Antibody variants against a bacterial thioredoxin-like fold protein

The starting design is an antibody Fv that rests its heavy-chain loops against a bacterial thioredoxin-like fold domain-containing protein.

Target: MKDVILFKLTYCPHCKLALRLQEELFQAHPEWRDIPLQMIDEAEEPELANSYDYYYVPTYYVGGEKVHEGHAEREDIERVFCLAAEEPAAASVNGGQH

Starting design: VH: QVQLQESGAGLVKPSETLSLTCGVAGGSRRSTLYSWIRQPPGKGLEWIGEIFDLMYSKYNPSLKSRVTISVDTSKSQFSLKLSSVTAADTAVYYCARALFRADAIPSLAYWGQGTLVTVSS VL: DIQMTQSPSILSASVGDRVTITCRASQSTDDDVAWYQQKPGKAPTLVIYDSSKLQSGVPSRFSGTESGTEFTLTISSLQPDDFATYYCQQHDDDSSTFGQGTKLEIK

Predicted complex (target, then binder):
Amino acid sequence: MKDVILFKLTYCPHCKLALRLQEELFQAHPEWRDIPLQMIDEAEEPELANSYDYYYVPTYYVGGEKVHEGHAEREDIERVFCLAAEEPAAASVNGGQH
Amino acid sequence: QVQLQESGAGLVKPSETLSLTCGVAGGSRRSTLYSWIRQPPGKGLEWIGEIFDLMYSKYNPSLKSRVTISVDTSKSQFSLKLSSVTAADTAVYYCARALFRADAIPSLAYWGQGTLVTVSS
Amino acid sequence: DIQMTQSPSILSASVGDRVTITCRASQSTDDDVAWYQQKPGKAPTLVIYDSSKLQSGVPSRFSGTESGTEFTLTISSLQPDDFATYYCQQHDDDSSTFGQGTKLEIK
Repeated sequence: MKDVILFKLTYCPHCKLALRLQEELFQAHPEWRDIPLQMIDEAEEPELANSYDYYYVPTYYVGGEKVHEGHAEREDIERVFCLAAEEPAAASVNGGQH
Repeated sequence: QVQLQESGAGLVKPSETLSLTCGVAGGSRRSTLYSWIRQPPGKGLEWIGEIFDLMYSKYNPSLKSRVTISVDTSKSQFSLKLSSVTAADTAVYYCARALFRADAIPSLAYWGQGTLVTVSS
Repeated sequence: DIQMTQSPSILSASVGDRVTITCRASQSTDDDVAWYQQKPGKAPTLVIYDSSKLQSGVPSRFSGTESGTEFTLTISSLQPDDFATYYCQQHDDDSSTFGQGTKLEIK
């Protein structure tokens, strides 16, 4: 099981959609609720967000690797959590370049 | 510190297209909302429209048929095109960028200096 | 479309006065308003966001309130630097609208 980091903006329409789709996927896959998920609002934590190499929200990292950037459909988010449910990679470095 | 600068032709002929570019410097490569606002000489502010990233644009209903706002992330620029201009489109044009906060809807915290565009026959 | 009506259009006041500028929405399900100050020949600057929250670097003599569709900007003790034109702005799901402006002049 790998850690998931989601960078978002609370008032971004892309992010609002992503969170709704994520909850739908968790209802269909109750075991995915056990995957460690950190949600970071880039307006609340700008220095942390700036330490990652992304441009658009939402952005998902799985095990320290960027898996999706920008507008997300259901299949994009499904792919994120499918990858996270696989065997874990090496531990990620907090605040590092990605 | 985000800095915005409008550029483009200051004189446009009637019936032609007004075209402006806003250059963005300083931390400008993340998801955000860009806006265009205009002000006719001696008059109030008029919101022209906005774009969020490349997909979500909204326009002033009175201008919607003539306006396009676009973003060029490779050049850190966003632009305004206003077609079929008349003397009524003479104004100072401002570009602006919103500040996103976790506890409030975005507001226009960053403004360019403005550029006068005159529509004259 | 939501329209924003500011009053008064012109307000004459003296240094030290308490002044209030009002902006009224024609209707809204989202009541959040921003207030901007504009000095002649300059771009507007943000003063109040979310109807009542003070933008960073703005003096604490500025405040905002809301009640229903009515929004106010208050300056508790007017200073020489405060003589300017003030605009309210609302955002809704479809568009955004500025009020027509209030020019605050020295009496």

Numbering is sequential along each chain, and binder residues are marked heavy or light. In CDR-H1, heavy R29, R30 and S31 meet target E42, N50, Y55 and V57. CDR-H2 covers target C12, P13, H14, Y56 and H71, while CDR-H3 lies against target L9, Y11 and E44.

Every binding verdict rests on a predicted interface, so structures and outcomes alike are computed, not measured. Each trial is compared with the parent sequence, the best design so far.

1. Q: What do heavy R30L and F100L do? A: The variant is predicted to bind more weakly. Heavy R30 has a salt bridge to target E42 and a hydrogen bond to N50, neither of which a leucine side chain can make, and heavy F100 rests against target L9 and Y11. The variant cannot be placed reliably, so its contacts are unknown and either mutation could be responsible.

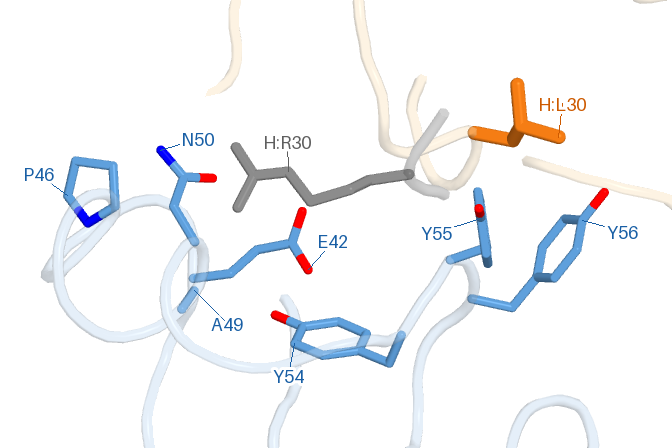
Heavy R30L near target E42 and N50, with the old side chain gray, the new one orange and target residues blue. Each close-up shows one of several predicted models, with close polar atoms joined by dashes; the text counts only contacts that most of the models share.

2. Q: How do heavy D53M and A102K fare? A: The prediction is about level, and the parent sequence stays. Methionine keeps the contact with target Y56 and adds V57, while lysine forms a salt bridge to target E44. Losses elsewhere, including CDR-H2 contacts with target P13, may offset these additions.

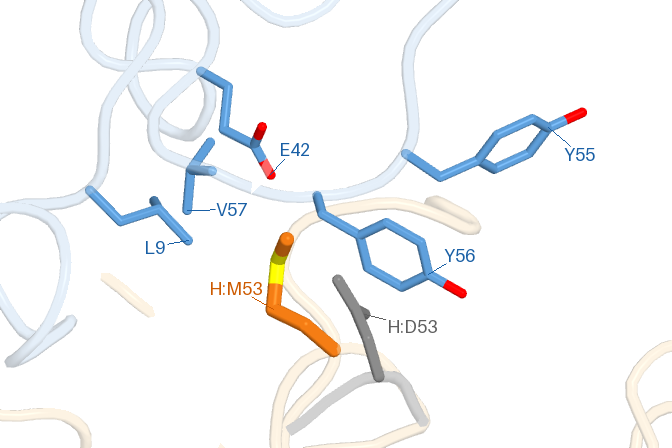
Heavy D53M near target Y56 and V57, with the old binder laid onto the new pose.

3. Q: What follows from heavy R30K and I105E? A: The modelled interaction gets stronger, and both mutations carry forward. Lysine trades arginine's bonds to target E42 and N50 for hydrogen bonds to the backbone of target Y52 and Y54. Glutamate still lies against target Y11 and adds a salt bridge to K16. Both polar matches are plausible contributors, but this trial cannot separate them.

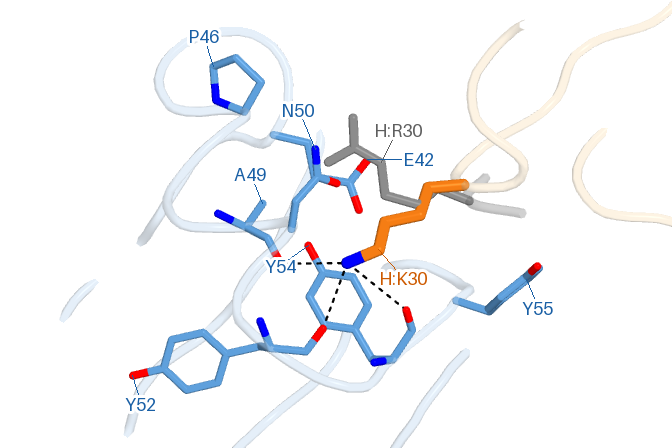
Heavy R30K among target E42, N50, Y52 and Y54.

4. Q: What about heavy A104L with E105Y? A: This pair comes out behind in the prediction. Leucine, like alanine, only grazes target Y11. Tyrosine keeps glutamate's contact with that ring but loses the salt bridge to target K16, suggesting that the negative charge matters.

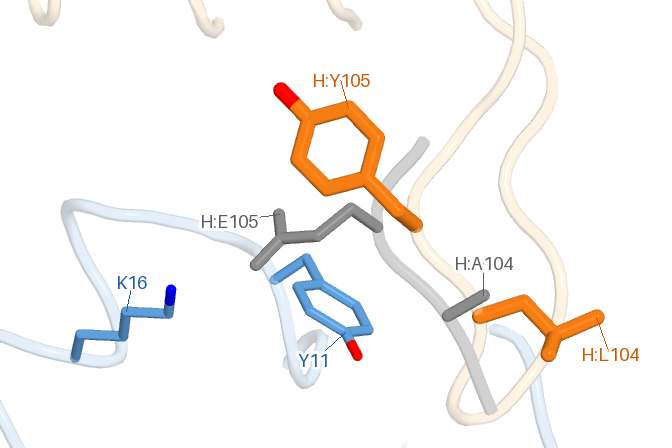
Heavy E105Y and A104L beside target Y11 and K16.

5. Q: How do heavy F52Y and K58R compare? A: The variant is predicted to bind more tightly and becomes the parent sequence. The ring at heavy 52 stays against target H14, exchanges target C12 for Y56, and gains a hydrogen bond to the backbone of target V57. Heavy T32 also bonds to target Y56, and heavy D53 to the backbone of target H71. Heavy 58 has no steady contact before or after, so tyrosine seems the likelier cause, though it is not tested alone.

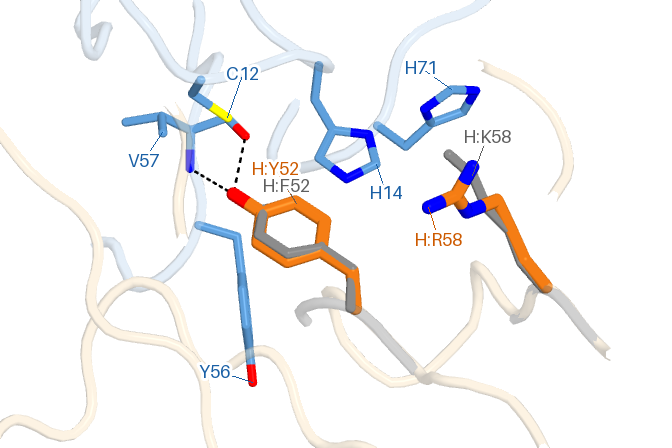
Heavy F52Y and K58R with target H14, Y56 and V57, the old binder laid onto the new pose.

6. Q: What happens with heavy K30F and S31W? A: The modelled interaction gets weaker. Phenylalanine meets target E42 where lysine now meets Y55, and tryptophan merely brushes target L9, losing serine's backbone-to-backbone hydrogen bond with target Y55. The binder shifts, perhaps because these bulky rings do not fit the original arrangement.

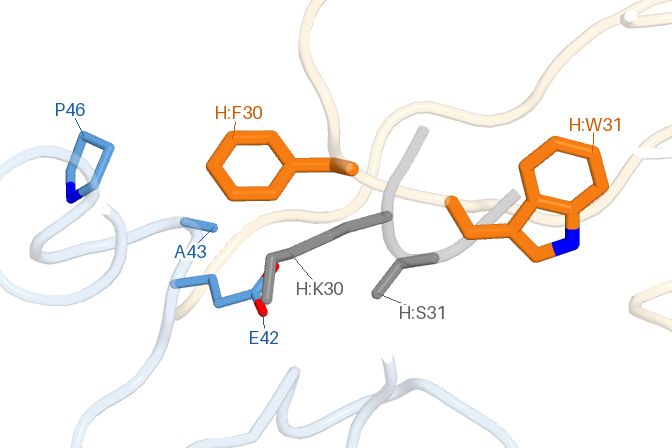
Heavy K30F and S31W near target E42, A43 and P46, the old binder laid onto the new pose.

7. Q: What does heavy K30R do alone? A: It comes out far behind in the prediction. Arginine leaves target Y55 for E42, N50 and Y54, but hydrogen bonds from heavy T32 to target Y56 and from heavy Y52 to target V57 disappear. Lysine is preferred in this background, possibly because accommodating arginine's broader tip disturbs other contacts.

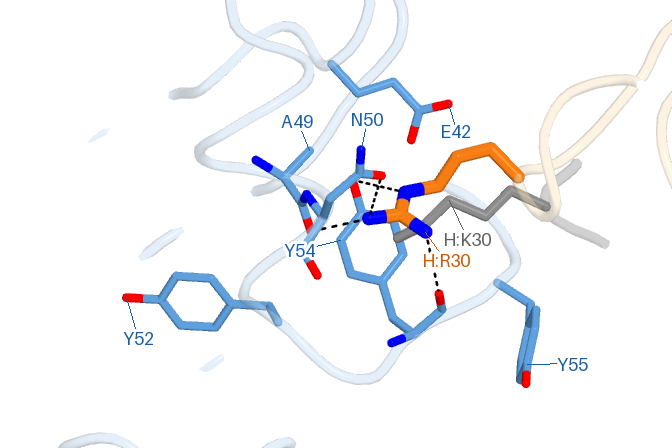
Heavy K30R among target E42, N50, Y54 and Y55.

8. Q: And heavy D53N with Y56R? A: The variant is predicted to bind more weakly. Asparagine stays against target Y56 but loses target G70 and the backbone bond to H71. Arginine retains contact with target H14 and H71 and hydrogen-bonds to the latter, apparently without making up for the losses.

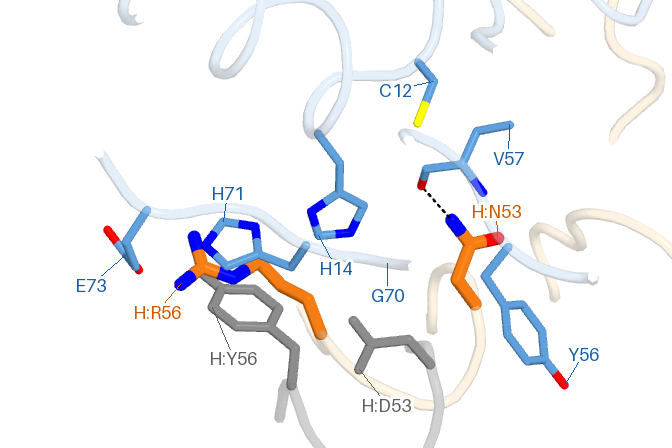
Heavy D53N and Y56R near target H14, Y56, G70 and H71.

9. Q: What comes of heavy D53L and Y56H? A: The modelled interaction gets much weaker. The binder moves, with leucine meeting target C12 instead of Y56, G70 and H71. Histidine only skims target H14, whereas tyrosine covers both H14 and H71. Losing aspartate's polarity, the larger ring or both may explain the result.

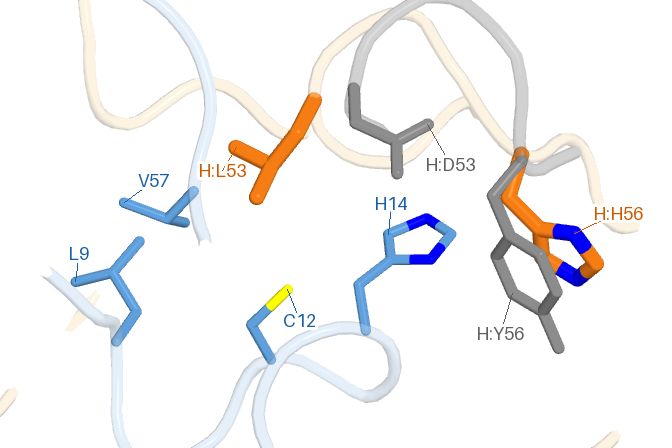
Heavy D53L and Y56H near target C12 and H14, the old binder laid onto the new pose.

10. Q: How do heavy K30V and A104Y fare? A: They fall far behind in the prediction. In the parent sequence, lysine touches target Y55 and alanine hardly reaches target Y11. No dependable placement emerges for the variant, so blaming valine's short, uncharged side chain or tyrosine's bulk is conjecture.

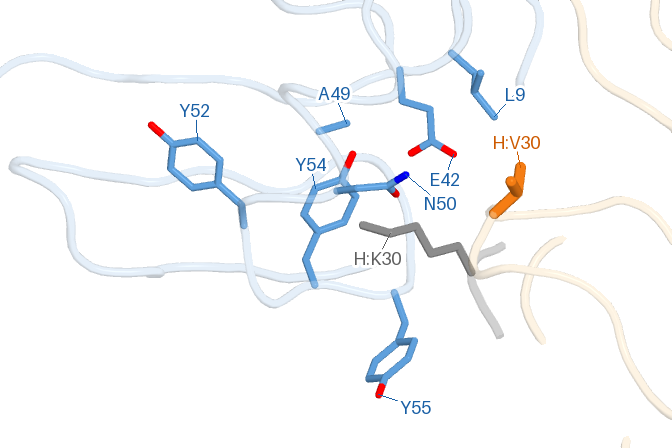
Heavy K30V near target E42, Y54 and Y55.

11. Q: What do heavy D53S and E105W do? A: The variant is predicted to bind more weakly. Tryptophan spreads over target Y11, C12, P13 and K16 but cannot form glutamate's salt bridge. Serine keeps target Y56 while losing G70 and H71. Broader packing apparently does not replace the lost polar bonds.

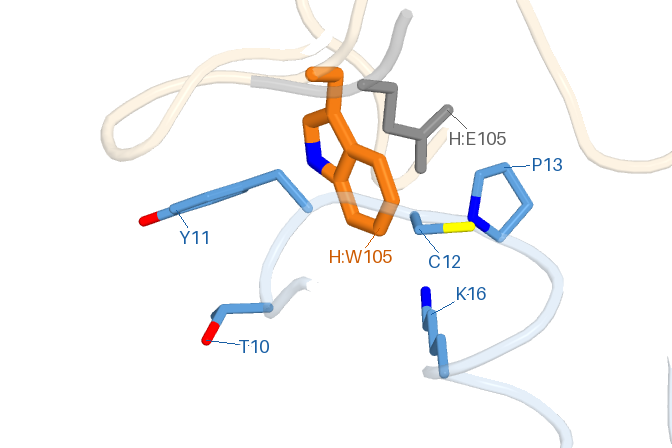
Heavy E105W beside target Y11, C12, P13 and K16.

12. Q: What is the effect of heavy M55E? A: It comes out ahead in the prediction and joins the parent sequence. Neither methionine nor glutamate holds a steady target contact in this comparison, so the contacts do not explain the gain.

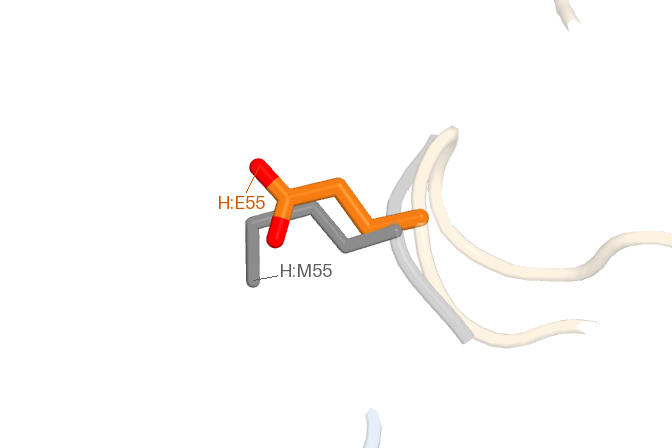
Heavy M55E, with no target residue close enough to draw.

13. Q: What about heavy K30R with S31V? A: The modelled interaction gets much weaker. Arginine adds hydrogen bonds to target N50 and the Y54 backbone. Valine keeps the backbone bond to target Y55 and adds packing against L9, Y56 and V57. These additions do not explain the drop, but it echoes trial 7, making arginine the likelier cause.

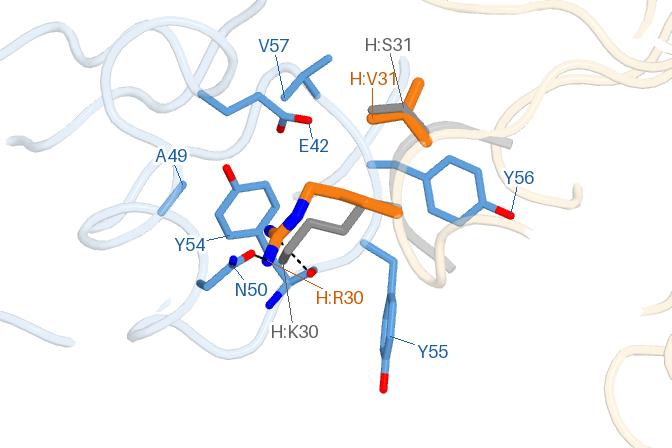
Heavy K30R and S31V among target N50, Y54, Y55, Y56 and V57.

14. Q: What about heavy S31V with Y52F? A: The variant is predicted to bind more tightly, and both mutations are kept. Valine preserves the backbone bond to target Y55 and nestles against target Y55 and Y56. Phenylalanine gives up tyrosine's hydrogen bond and sits among target C12, H14 and V57, while heavy K30 regains its bond to the target Y52 backbone. Nonpolar packing may suit both sites, though neither mutation can be credited alone.

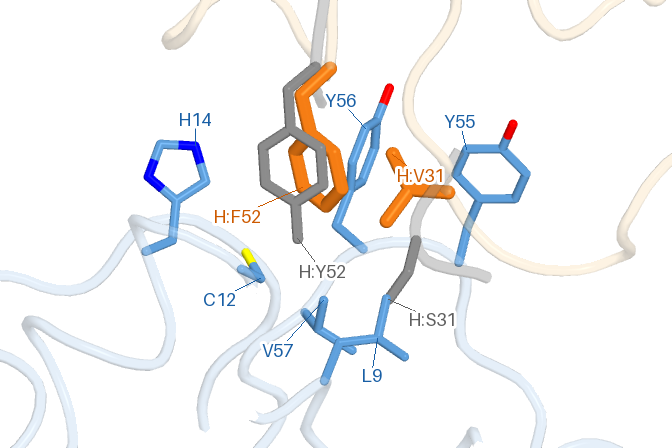
Heavy Y52F and S31V near target C12, H14, Y55 and V57, the old binder laid onto the new pose.

15. Q: What does heavy F52S do? A: It comes out far behind in the prediction. Serine hydrogen-bonds to target H14 but loses the ring's packing against C12, H14 and V57, and heavy V31 loses its backbone bond to target Y55. This site appears to need the bulk that phenylalanine and tyrosine supply.

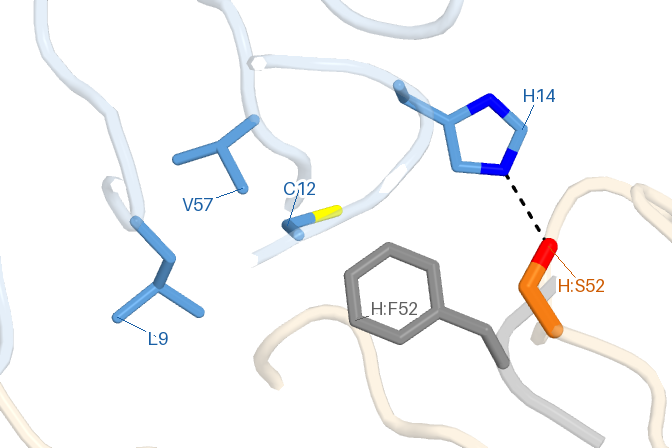
Heavy F52S among target C12, H14 and V57.

16. Q: How does heavy S28K fare? A: The variant is predicted to bind much more weakly. Serine only grazes target Y55, and lysine only grazes target N50, so direct contacts explain little. Heavy K30 loses a bond to the target A49 backbone and heavy E55 loses touch with target H71, suggesting an indirect effect.

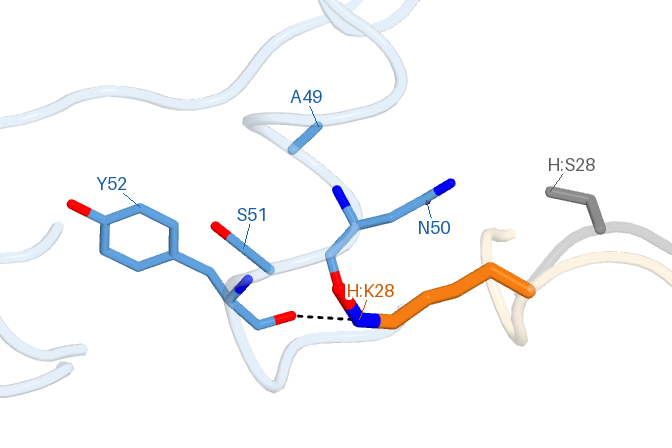
Heavy S28K near target A49, N50, S51 and Y52.

The best design is that of trial 14, which comes out far ahead of the start in the prediction and has a confidently modelled interface. It carries heavy R30K, S31V, M55E, K58R and I105E, with the light chain unchanged.

Final design: VH: QVQLQESGAGLVKPSETLSLTCGVAGGSRKVTLYSWIRQPPGKGLEWIGEIFDLEYSRYNPSLKSRVTISVDTSKSQFSLKLSSVTAADTAVYYCARALFRADAEPSLAYWGQGTLVTVSS VL: DIQMTQSPSILSASVGDRVTITCRASQSTDDDVAWYQQKPGKAPTLVIYDSSKLQSGVPSRFSGTESGTEFTLTISSLQPDDFATYYCQQHDDDSSTFGQGTKLEIK

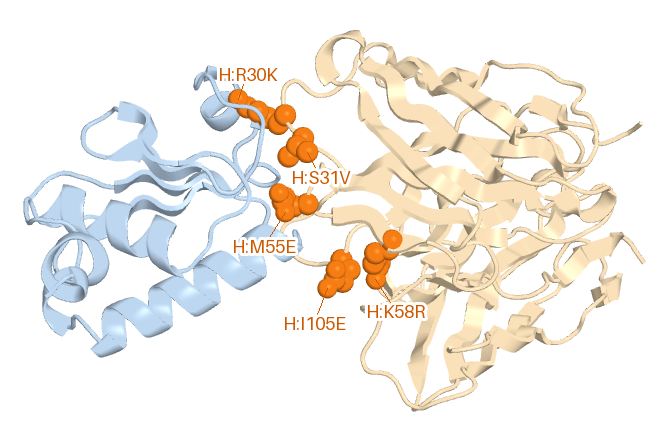
The whole final complex, with the target pale blue, the binder pale orange and side chains that differ from the start as orange spheres.

Against this target, the predictions favor an interface carried by all three heavy-chain loops. In CDR-H1, they favor lysine at heavy 30, bonding to the backbone of target A49, Y52 and Y54, and a compact residue such as valine at heavy 31 that preserves the backbone bond to target Y55. In CDR-H2, they favor an aromatic ring at heavy 52 against target C12, H14 and V57. They also favor keeping heavy D53 and Y56, though these are varied only in pairs of mutations, and glutamate at heavy 55, for unclear reasons. In CDR-H3, heavy F100 covers target L9, Y11 and C12, and the favored designs pair glutamate at heavy 105 with target K16.

The predictions argue most clearly against arginine at heavy 30, serine at heavy 52 and lysine at heavy 28. Paired mutations also caution against hydrophobic residues at heavy 30, tryptophan at heavy 31 and aromatic rings in place of the charge at heavy 105, even when the new side chain touches more of the target.